# Sequence edits at the interface of an antibody Fv and a RelE/StbE family toxin

The target is a type II toxin-antitoxin system mRNA interferase toxin of the RelE/StbE family, from an Acidobacteriota bacterium.

Target sequence: MEVRWLKRALANLEAEAEYISRDSHAAAQRVVLAIERAVQLLASHPAMGRPGRIEGTRELVVMRTPYIIPYRVREDKVEVLRVFHTEVAAKSVRQNEK

Starting Fv: VH: QVQLQESGPGLVKPSETLSLTCTVSGFPLYPLFLHWVRQAPGKGLEWLGVIRVVGNAEYNTPFTSRLTISVDTSKNQFSLKLSSVTAADTAVYYCARTFSFAFDHWGQGTLVTVSS VL: EIVLTQSPDFQSVTPKEKVTITCRASQSVDDDLHWYQQKPDQSPKLLIKHASTLQSGIPSRFSGSGSGTDFTLTINSLEAEDAATYYCQQSEDDLLTFGQGTKLEIK

A model of the two together, with the target as the first chain:
Amino acid sequence: MEVRWLKRALANLEAEAEYISRDSHAAAQRVVLAIERAVQLLASHPAMGRPGRIEGTRELVVMRTPYIIPYRVREDKVEVLRVFHTEVAAKSVRQNEK
Amino acid sequence: QVQLQESGPGLVKPSETLSLTCTVSGFPLYPLFLHWVRQAPGKGLEWLGVIRVVGNAEYNTPFTSRLTISVDTSKNQFSLKLSSVTAADTAVYYCARTFSFAFDHWGQGTLVTVSS
Amino acid sequence: EIVLTQSPDFQSVTPKEKVTITCRASQSVDDDLHWYQQKPDQSPKLLIKHASTLQSGIPSRFSGSGSGTDFTLTINSLEAEDAATYYCQQSEDDLLTFGQGTKLEIK
């Protein structure tokens, strides 16, 4: 199953990496890699996340990080909607957002 | 702060492969979208392609058969190889990064001349 | 492929005048349109991102506007150092494209 990142999700990832890198380049690298690896698992296990707060969405908890990945499953692909820090509520995933 | 520096030969013979390296410092390699852009003398900017460390490279349509972009994380470098060059490939080659898809950091550029 | 067409190709301008450069996209790019300045023998420099957001460190005499297909870069009160070539670039599509450039010279 193909994994597709929406532009906003990529922007979230870039912003988080930029923020962390101000203090530690190594920590930013570890976080990005952890998120990318967790999202890659959705290609084979699209149902591994928990049900999201918005109908038709799911949430992947990225282990050992403070990040949650809202996503949705289409017939032939997994769409990554956002990258949220746990202190930001993962509540505003819109169905039609690209 | 992100710094990008191109390196490689300034002269390449026709039909050979143009090979360039960009060294990235001041920022971790993994989160970057890393691009090659070129500019023929007196001409405009031409996007060649992009790579992320974890993702695949993507190439501008005219270059899909000749261009390879790759990354070496152990050296904090990414590279361009353009095969079967002609005089039309003479240009200044830039490596650059995007943030939110705008090119906010550029290398200084390196002129590559394709000539016998 | 999204084609970006800039106007004019060339403009000779007097210091302190207002200068307007346009960029028209062959299809909608929403606000994913960015502007660059390039001086001779230098790398391009980002001026405006996402149609209207001024990049940090860029003088406030530069501004951008537009959305969809029609975009404008404005230089309020041109300075001699603003003589350069200006490019627009879109990122709505995965295949990134640049406009052909607009060269500004000082009279």
């Amino acid at each position: 199953m193909e994994v597709r990142w929406l532009k906003r999700a990529l922007a979230n990832l870039e912003a988080e990496a930029e923020y962390i890198s101000r203090d530690s380049h190594a920590a930013a690298q570890r976080v990005v890699l952890a998120i990318e690896r967790a999202v890659q698992l959705l290609a084979s296990h699209p149902a591994m996340g928990r049900p999201g707060r918005i109908e038709g969405t799911r949430e992947l908890v990225v282990m050992r990080t403070p990040y949650i990945i809202p996503y949705r499953v289409r017939e032939d692909k997994v769409e990554v909607l956002r990258v949220f820090h746990t202190e930001v509520a993962a509540k505003s995933v819109r169905q039609n957002e690209k | 702060q992100v710094q990008l520096q191109e390196s490689g030969p300034g002269l390449v013979k026709p039909s050979e492969t143009l090979s360039l390296t960009c060294t990235v410092s001041g920022f971790p390699l993994y989160p970057l979208f890393l691009h090659w852009v070129r500019q023929a003398p007196g001409k405009g900017l031409e996007w060649l392609g992009v790579i992320r460390v974890v993702g695949n490279a993507e190439y501008n349509t005219p270059f899909t058969s000749r261009l390879t972009i790759s990354v070496d994380t152990s050296k904090n470098q990414f590279s361009l190889k353009l095969s079967s060059v002609t005089a039309a490939d003479t240009a200044v080659y830039y490596c650059a990064r995007t943030f939110s898809f705008a090119f906010d950091h550029w290398g200084q550029g390196t002129l590559v001349t394709v000539s016998s | 492929e999204i084609v970006l067409t800039q106007s004019p190709d060339f403009q000779s301008v007097t210091p302190k005048e207002k200068v307007t450069i346009t960029c028209r996209a062959s299809q909608s790019v929403d606000d994913d349109l960015h502007w660059y300045q390039q001086k001779p023998d230098q790398s391009p420099k980002l001026l405006i991102k996402h149609a209207s957001t001024l990049q940090s460190g860029i003088p406030s005499r530069f501004s951008g506007s537009g959305s969809g297909t029609d975009f404008t870069l404005t230089i309020n009160s041109l300075e001699a150092e603003d003589a350069a070539t200006y490019y627009c670039q879109q990122s709505e599509d995965d295949l990134l494209t640049f406009g052909q450039g607009t060269k500004l010279e000082i009279k």

The site is a largely helical surface running from Lys7 to Glu36 of the target, with Trp5 on a neighboring strand. It mixes nonpolar residues, including Leu10, Val32 and Leu33, with the charged Lys7, Glu14, Glu18 and Glu36. In the starting design, CDR-H1 covers the region around Ser21 to Leu33, CDR-H2 meets Glu36, CDR-H3 lies along Lys7 to Glu18, and the light chain reaches Lys7.

All structures and outcomes are computed rather than measured, with each edit judged by how a structure prediction model rates the interface. Residues marked heavy or light belong to the antibody and are numbered sequentially along each chain; all others are the target's. The starting design serves as the first lead.

## 1. Heavy V54K/F99Y

Heavy V54K/F99Y is predicted to weaken binding. In the current lead, heavy Val54 rests against Glu36, and heavy Phe99 against Glu14 and Glu18. The variant cannot be placed reliably on the target, so its contacts cannot show which edit is responsible.

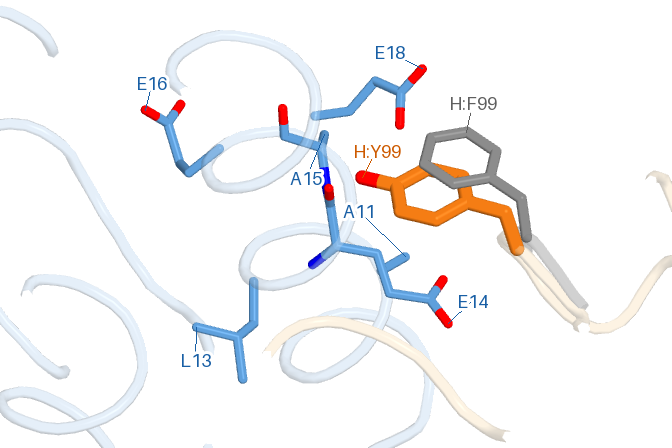
Heavy F99Y, overlaid on the earlier design's pose near Glu14 and Glu18, with the old side chain gray, the new one orange and target residues blue. Throughout, dashed lines are the polar contacts of just the one model drawn; the text follows the consensus of the predictions, so the two can differ.

## 2. Heavy V54P/S100D

Heavy V54P/S100D scores level with the current lead and is not kept. Heavy Pro54 retains the contact with Glu36 and adds Val32. Heavy Asp100 hydrogen-bonds to Glu14 through its backbone, as the serine did, which may explain why a different side chain is tolerated.

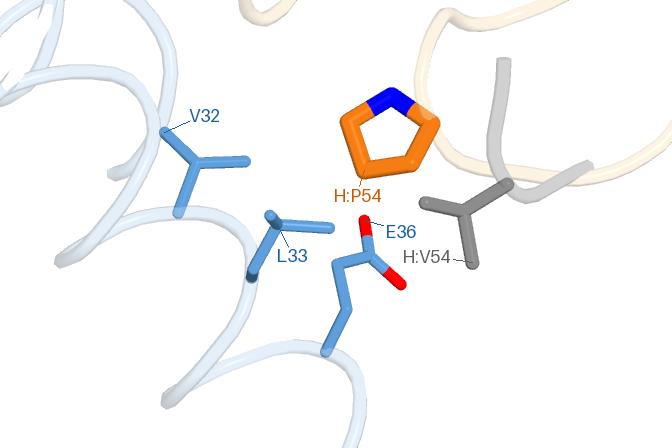
Heavy V54P with target Val32, Leu33 and Glu36.

## 3. Heavy Y30S/V54A

Heavy Y30S/V54A is a poorer predicted binder. Both edits shorten contacting side chains: heavy Tyr30 lies against Gln29 and Leu33, and heavy Val54 against Glu36. Lost packing is a plausible cause, but the variant's binding position is too uncertain to confirm it.

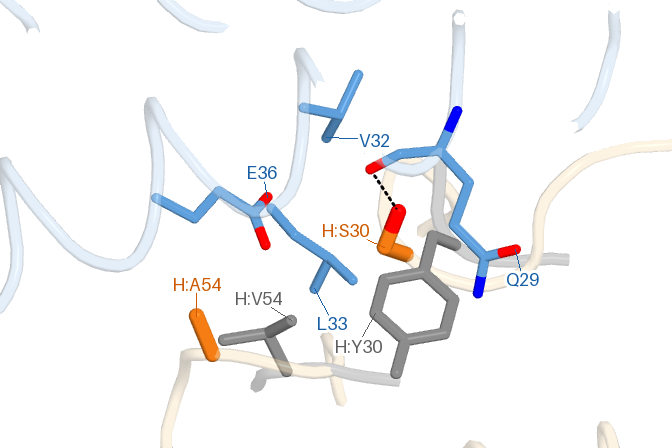
Heavy Y30S/V54A with target Gln29, Val32, Leu33 and Glu36.

## 4. Heavy R97H

Heavy R97H is predicted to be damaging. Heavy Arg97 forms a salt bridge with Glu18, which the shorter, mostly neutral histidine is unlikely to reproduce. The arginine may also support CDR-H3 from its base, and without a dependable model of the complex these explanations cannot be separated.

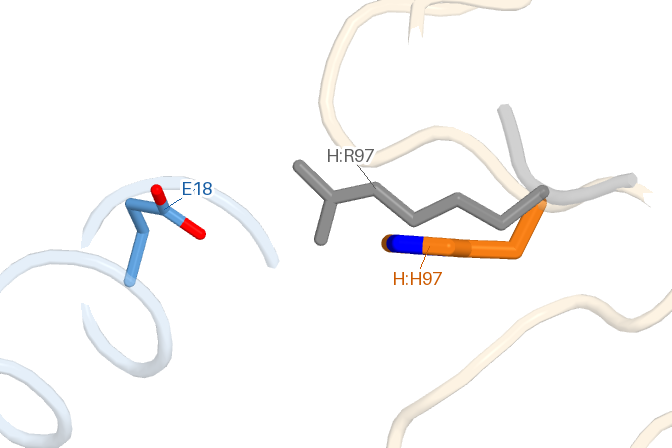
Heavy R97H, overlaid on the earlier design's pose, with target Glu18.

## 5. Heavy F27W/F99T

Heavy F27W/F99T leaves predicted binding about unchanged, and the current lead stands. Heavy Phe27 touches Glu18 and Ser21, whereas the tryptophan contacts Ala17, Ser21 and His25 and hydrogen-bonds to Ser21 and His25. Heavy Thr99 gives up the phenylalanine's packing and only grazes Glu14, so a gain and a loss may cancel. The salt bridge from heavy Arg97 to Glu18 also disappears, suggesting that it is dispensable in this setting.

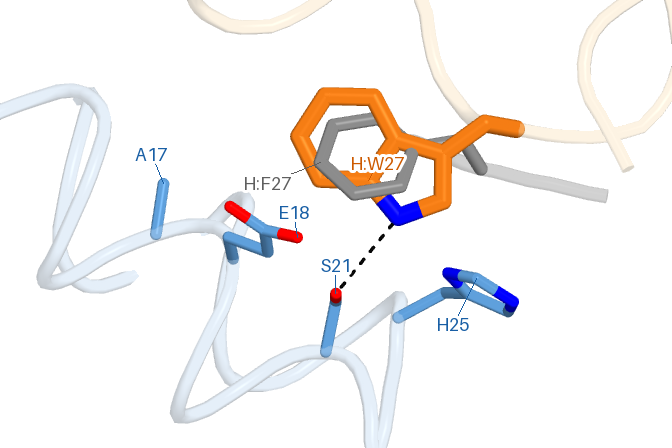
Heavy F27W with target Ala17, Glu18, Ser21 and His25.

## 6. Heavy Y30S

Heavy Y30S alone scores below the current lead. No reliable complex emerges, but serine presumably cannot replace the broad ring lying on Gln29 and Leu33. This edit could account for the loss in variant 3, leaving the effect of heavy V54A open.

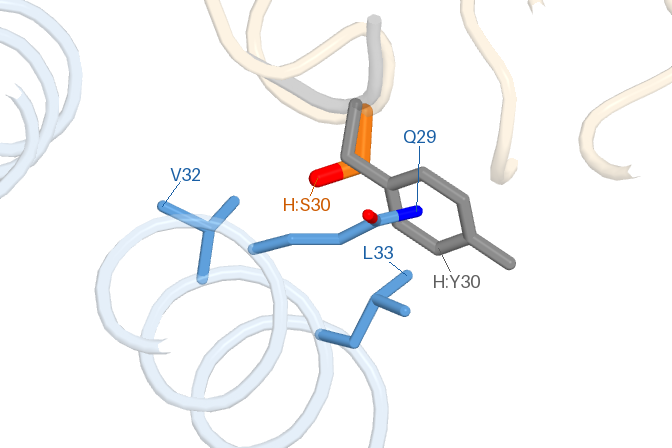
Heavy Y30S with target Gln29, Val32 and Leu33.

## 7. Heavy F33T/G55N and light L95P

Heavy F33T/G55N with light L95P is predicted to strengthen binding and becomes the current lead. Where heavy Phe33 leans on Leu10 and Glu14, threonine hydrogen-bonds to Glu14, giving the acidic residue a polar partner. Heavy Asn55 makes a backbone hydrogen bond to Glu36, whereas the glycine has no stable contact. Heavy Arg52 trades its salt bridge with Glu36 for packing against Leu10, and light position 95 has no lasting contact in either form. The gain cannot be assigned to any single edit.

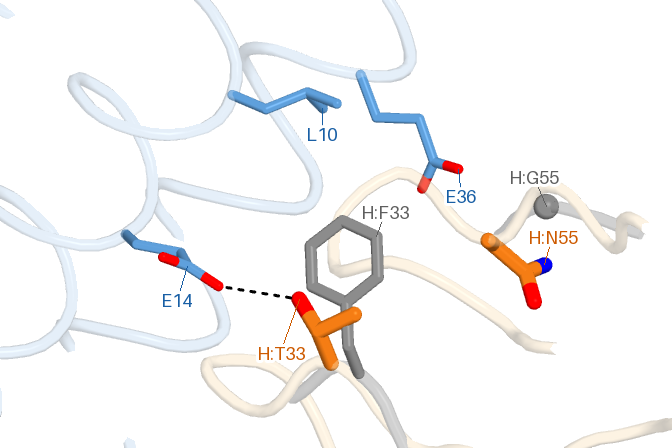
Heavy F33T/G55N with target Leu10, Glu14 and Glu36.

## 8. Heavy P31L

Heavy P31L brings a predicted gain and is carried forward. Heavy Pro31 touches Ala17, while leucine reaches Ala28 and Val32. These nonpolar residues sit one helical turn apart, and a branched aliphatic side chain probably fits against them better than the compact proline ring.

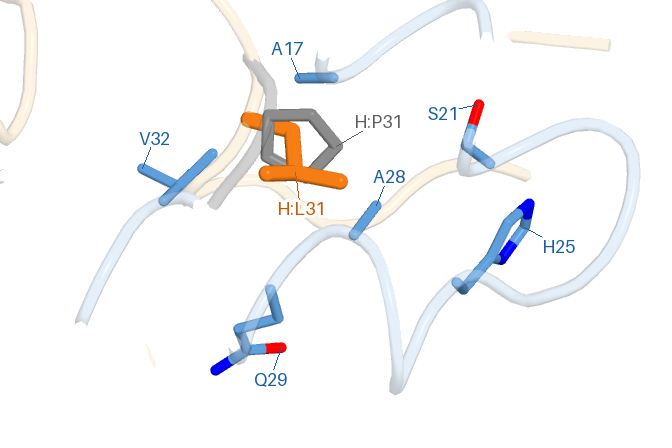
Heavy P31L with nearby target residues, including Ala17, Ala28 and Val32.

## 9. Heavy G26T/T33R/S100H

Heavy G26T/T33R/S100H is a predicted loss. Heavy Arg33 only brushes Leu10 and Glu14, forfeiting the threonine's hydrogen bond, and heavy Thr26 loses the glycine's faint contact with His25. Heavy His100 keeps the backbone bond to Glu14, packs against Ala11 and Glu14, and bonds to the backbone of Ala11. The Fv also shifts, separating heavy Leu31 from Ala28, heavy Arg52 from Leu10 and heavy Phe101 from Ala11. The new contacts apparently do not compensate.

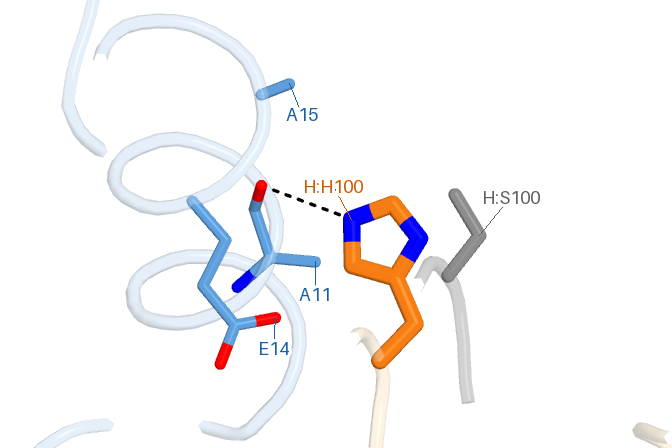
Heavy S100H with target Ala11, Glu14 and Ala15.

## 10. Heavy T33K/F101D

Predicted binding weakens with heavy T33K/F101D. Heavy Lys33 replaces the hydrogen bond to Glu14 with a salt bridge, and heavy Arg52 pairs with Glu14 too. However, heavy Asp101 loses the phenylalanine's packing against Lys7 and Ala11, heavy Phe99 leaves Glu14, and the backbone bond of heavy Ser100 moves to Glu18. Added charge pairing seems insufficient to offset the disturbed CDR-H3 contacts.

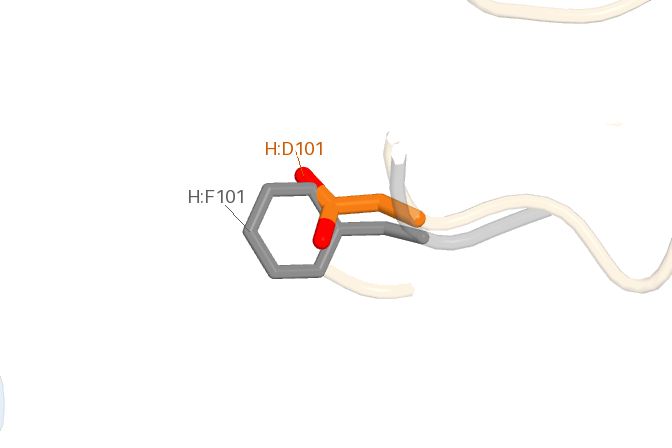
Heavy F101D, with the old binder overlaid on the new pose and no target residue near enough to draw.

## 11. Heavy T98S/F99N

Heavy T98S/F99N scores below the current lead. Heavy position 98 only skims Glu14 with either residue. Heavy Asn99 hydrogen-bonds to Glu18 but lacks the ring that spans Glu14, Ala15 and Glu18, and heavy Phe27 loses contact with His25. Reduced packing is the likely cause, although neither edit is tested alone.

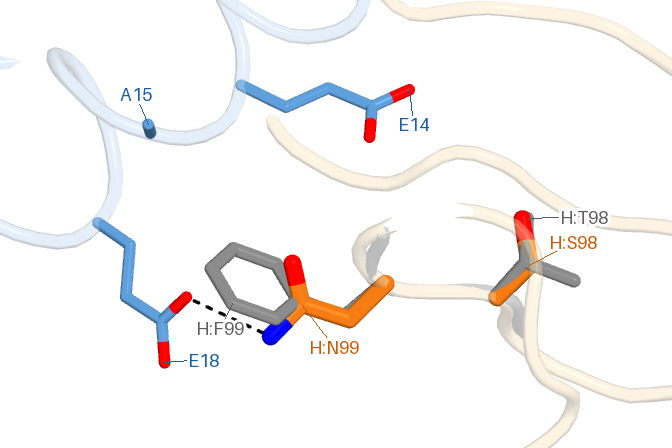
Heavy T98S/F99N with target Glu14, Ala15 and Glu18.

## 12. Heavy L31F

Heavy L31F makes a poorer predicted binder. Phenylalanine keeps the leucine's contacts with Ala28 and Val32 and adds Ala17 and Gln29, so the contacts alone do not explain the loss. The rigid ring may fit this surface less well than leucine.

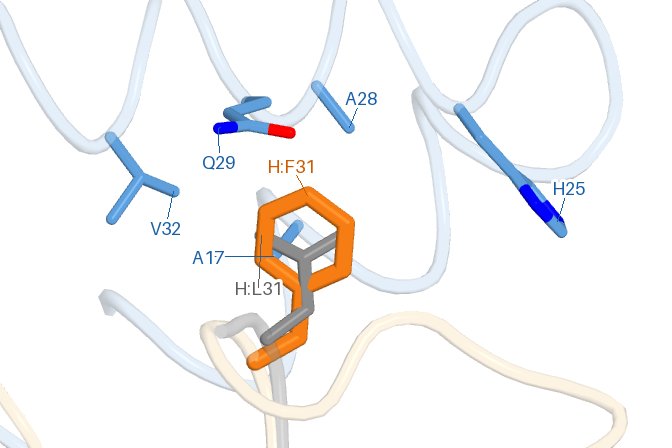
Heavy L31F with target Ala17, His25, Ala28, Gln29 and Val32.

## 13. Heavy L31P/T33F/N55G

Heavy L31P/T33F/N55G causes a large predicted loss. Heavy Pro31 touches Leu13, Ala17 and Val32 but misses Ala28, and heavy Phe33 packs against Leu10 and Glu14 without the hydrogen bond. Heavy position 55 has no stable contact in either the current lead or the variant. This variant is the starting design plus light L95P, so the earlier gains appear to depend on the heavy chain edits.

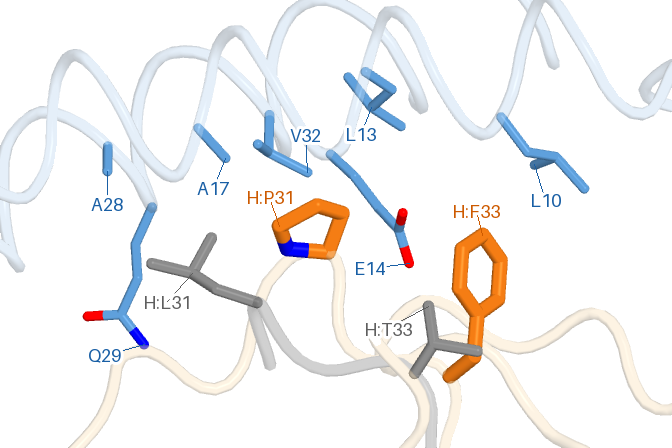
Heavy L31P/T33F with target residues including Leu10, Glu14, Ala28 and Val32.

## 14. Light E92Q

Light E92Q is predicted to be tolerated, with no gain, and is not adopted. Glutamate and glutamine both make only marginal contact with Lys7, consistent with this charge contributing little in the current lead.

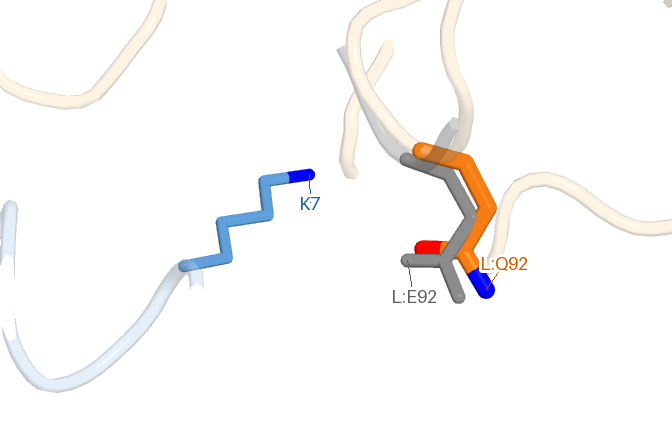
Light E92Q with target Lys7.

## 15. Light S91Y

Light S91Y scores about the same as the current lead, which is retained. The tyrosine preserves the backbone hydrogen bond to Lys7 and adds packing against it. That may be offset by the loss of the salt bridge from light Asp32 to Lys7 and of the contact between heavy Phe101 and Ala11.

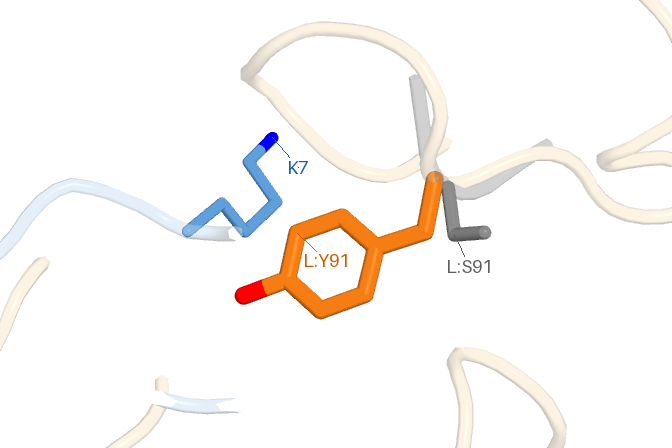
Light S91Y with target Lys7.

## 16. Heavy Y30F/T33V

Heavy Y30F/T33V is predicted to weaken binding. Each edit removes a hydroxyl while roughly preserving shape. Heavy Phe30 still covers Gln29 and Val32 but loses the tyrosine's contact with Leu33 and its hydrogen bond to Glu36. Heavy Val33 scarcely reaches Glu14 and cannot make the threonine's hydrogen bond. At least one of these hydroxyls probably matters.

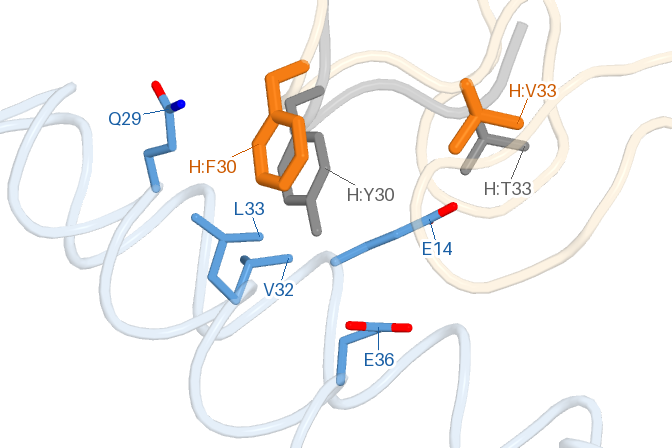
Heavy Y30F/T33V with target Glu14, Gln29, Val32, Leu33 and Glu36.

## 17. Heavy V54A/N56I

Heavy V54A/N56I is a far better predicted binder and becomes the current lead. Heavy Asn56 has no stable contact, whereas isoleucine settles against Trp5 and Leu10. Heavy position 54 moves from Trp5 as valine to Glu36 as alanine. Elsewhere, heavy Pro28 gains contact with Gln29, heavy Val53 with Glu14, and heavy Tyr30 hydrogen-bonds to the backbone of Leu33. Covering the hydrophobic patch plausibly drives the gain, perhaps with alanine making room, but the edits are not separated.

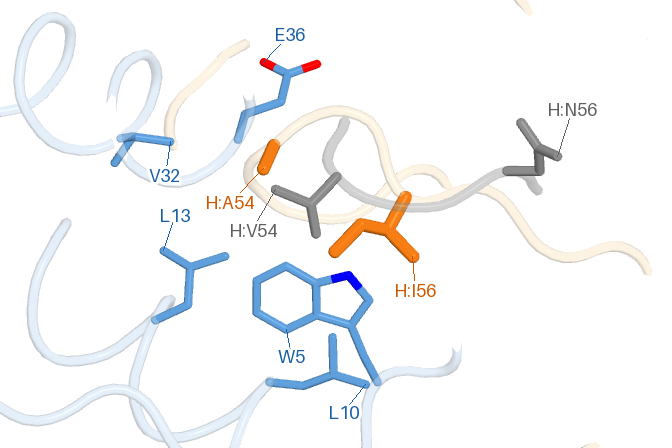
Heavy V54A/N56I with target Trp5, Leu10, Leu13, Val32 and Glu36.

## 18. Heavy L31A/R52I/A54Y

Heavy L31A/R52I/A54Y scores far below the current lead. The edits truncate the leucine lying on Ala28, Gln29 and Val32, replace the arginine resting on Leu10, and put a bulky ring where alanine meets Glu36. Lost packing and crowding are both possible, but the variant has no trustworthy placement from which to judge.

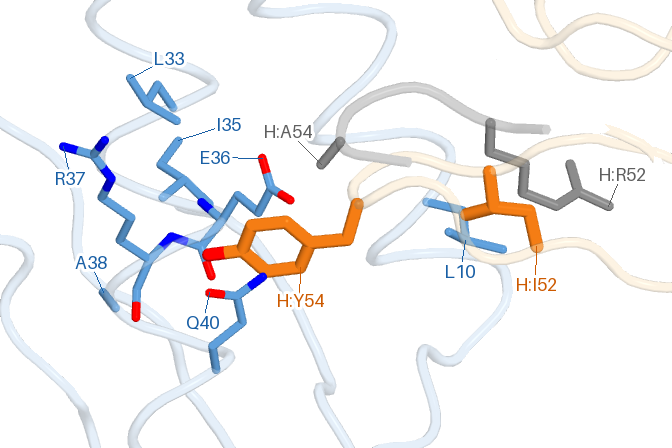
Heavy R52I/A54Y, overlaid on the earlier design's pose, with target residues including Leu10, Leu33 and Glu36.

## The final design

Variant 17 is the best overall and a far better predicted binder than the start, with a confidently modelled interface. It carries heavy P31L/F33T/V54A/G55N/N56I and light L95P.

Final Fv: VH: QVQLQESGPGLVKPSETLSLTCTVSGFPLYLLTLHWVRQAPGKGLEWLGVIRVANIAEYNTPFTSRLTISVDTSKNQFSLKLSSVTAADTAVYYCARTFSFAFDHWGQGTLVTVSS VL: EIVLTQSPDFQSVTPKEKVTITCRASQSVDDDLHWYQQKPDQSPKLLIKHASTLQSGIPSRFSGSGSGTDFTLTINSLEAEDAATYYCQQSEDDPLTFGQGTKLEIK

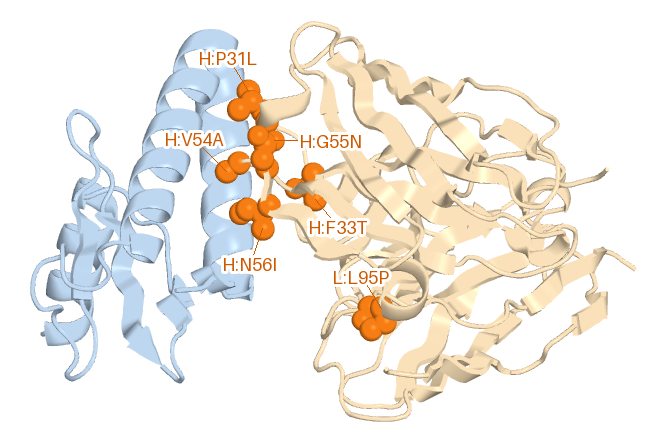
The whole final complex, with the target pale blue, the binder pale orange and side chains that differ from the start as orange spheres.

## What this target wants from a binder

The predictions favor aliphatic side chains on the target's nonpolar patches. Against Ala28 and Val32, leucine at heavy 31 outperforms both proline and phenylalanine. Against Trp5 and Leu10, isoleucine at heavy 56 is favored in combination with a small alanine at heavy 54, while heavy Arg52 and Val53 extend the packing along Leu10 to Glu14.

Near the glutamates, the predictions favor hydroxyl groups: heavy Thr33 for Glu14, and heavy Tyr30 for Glu36, with its ring covering Gln29, Val32 and Leu33. They also favor retaining heavy Arg97 and the phenylalanines at heavy 99 and 101, which lie along the helix from Lys7 to Glu18. Light Asp32, Ser91 and Glu92 surround Lys7. Substitutions appear tolerable at light 92, and at light 91 and heavy 100, which bond through their backbones.

The clearest changes to avoid are serine at heavy 30, phenylalanine at heavy 31 and histidine at heavy 97, each a predicted loss on its own. Long basic residues at heavy 33, lysine or tyrosine at heavy 54, tyrosine or asparagine at heavy 99 and aspartate at heavy 101 also accompany predicted losses, though only in combination with other edits. Overall, the predictions favor well-fitted packing and well-placed hydroxyls over added bulk or charge.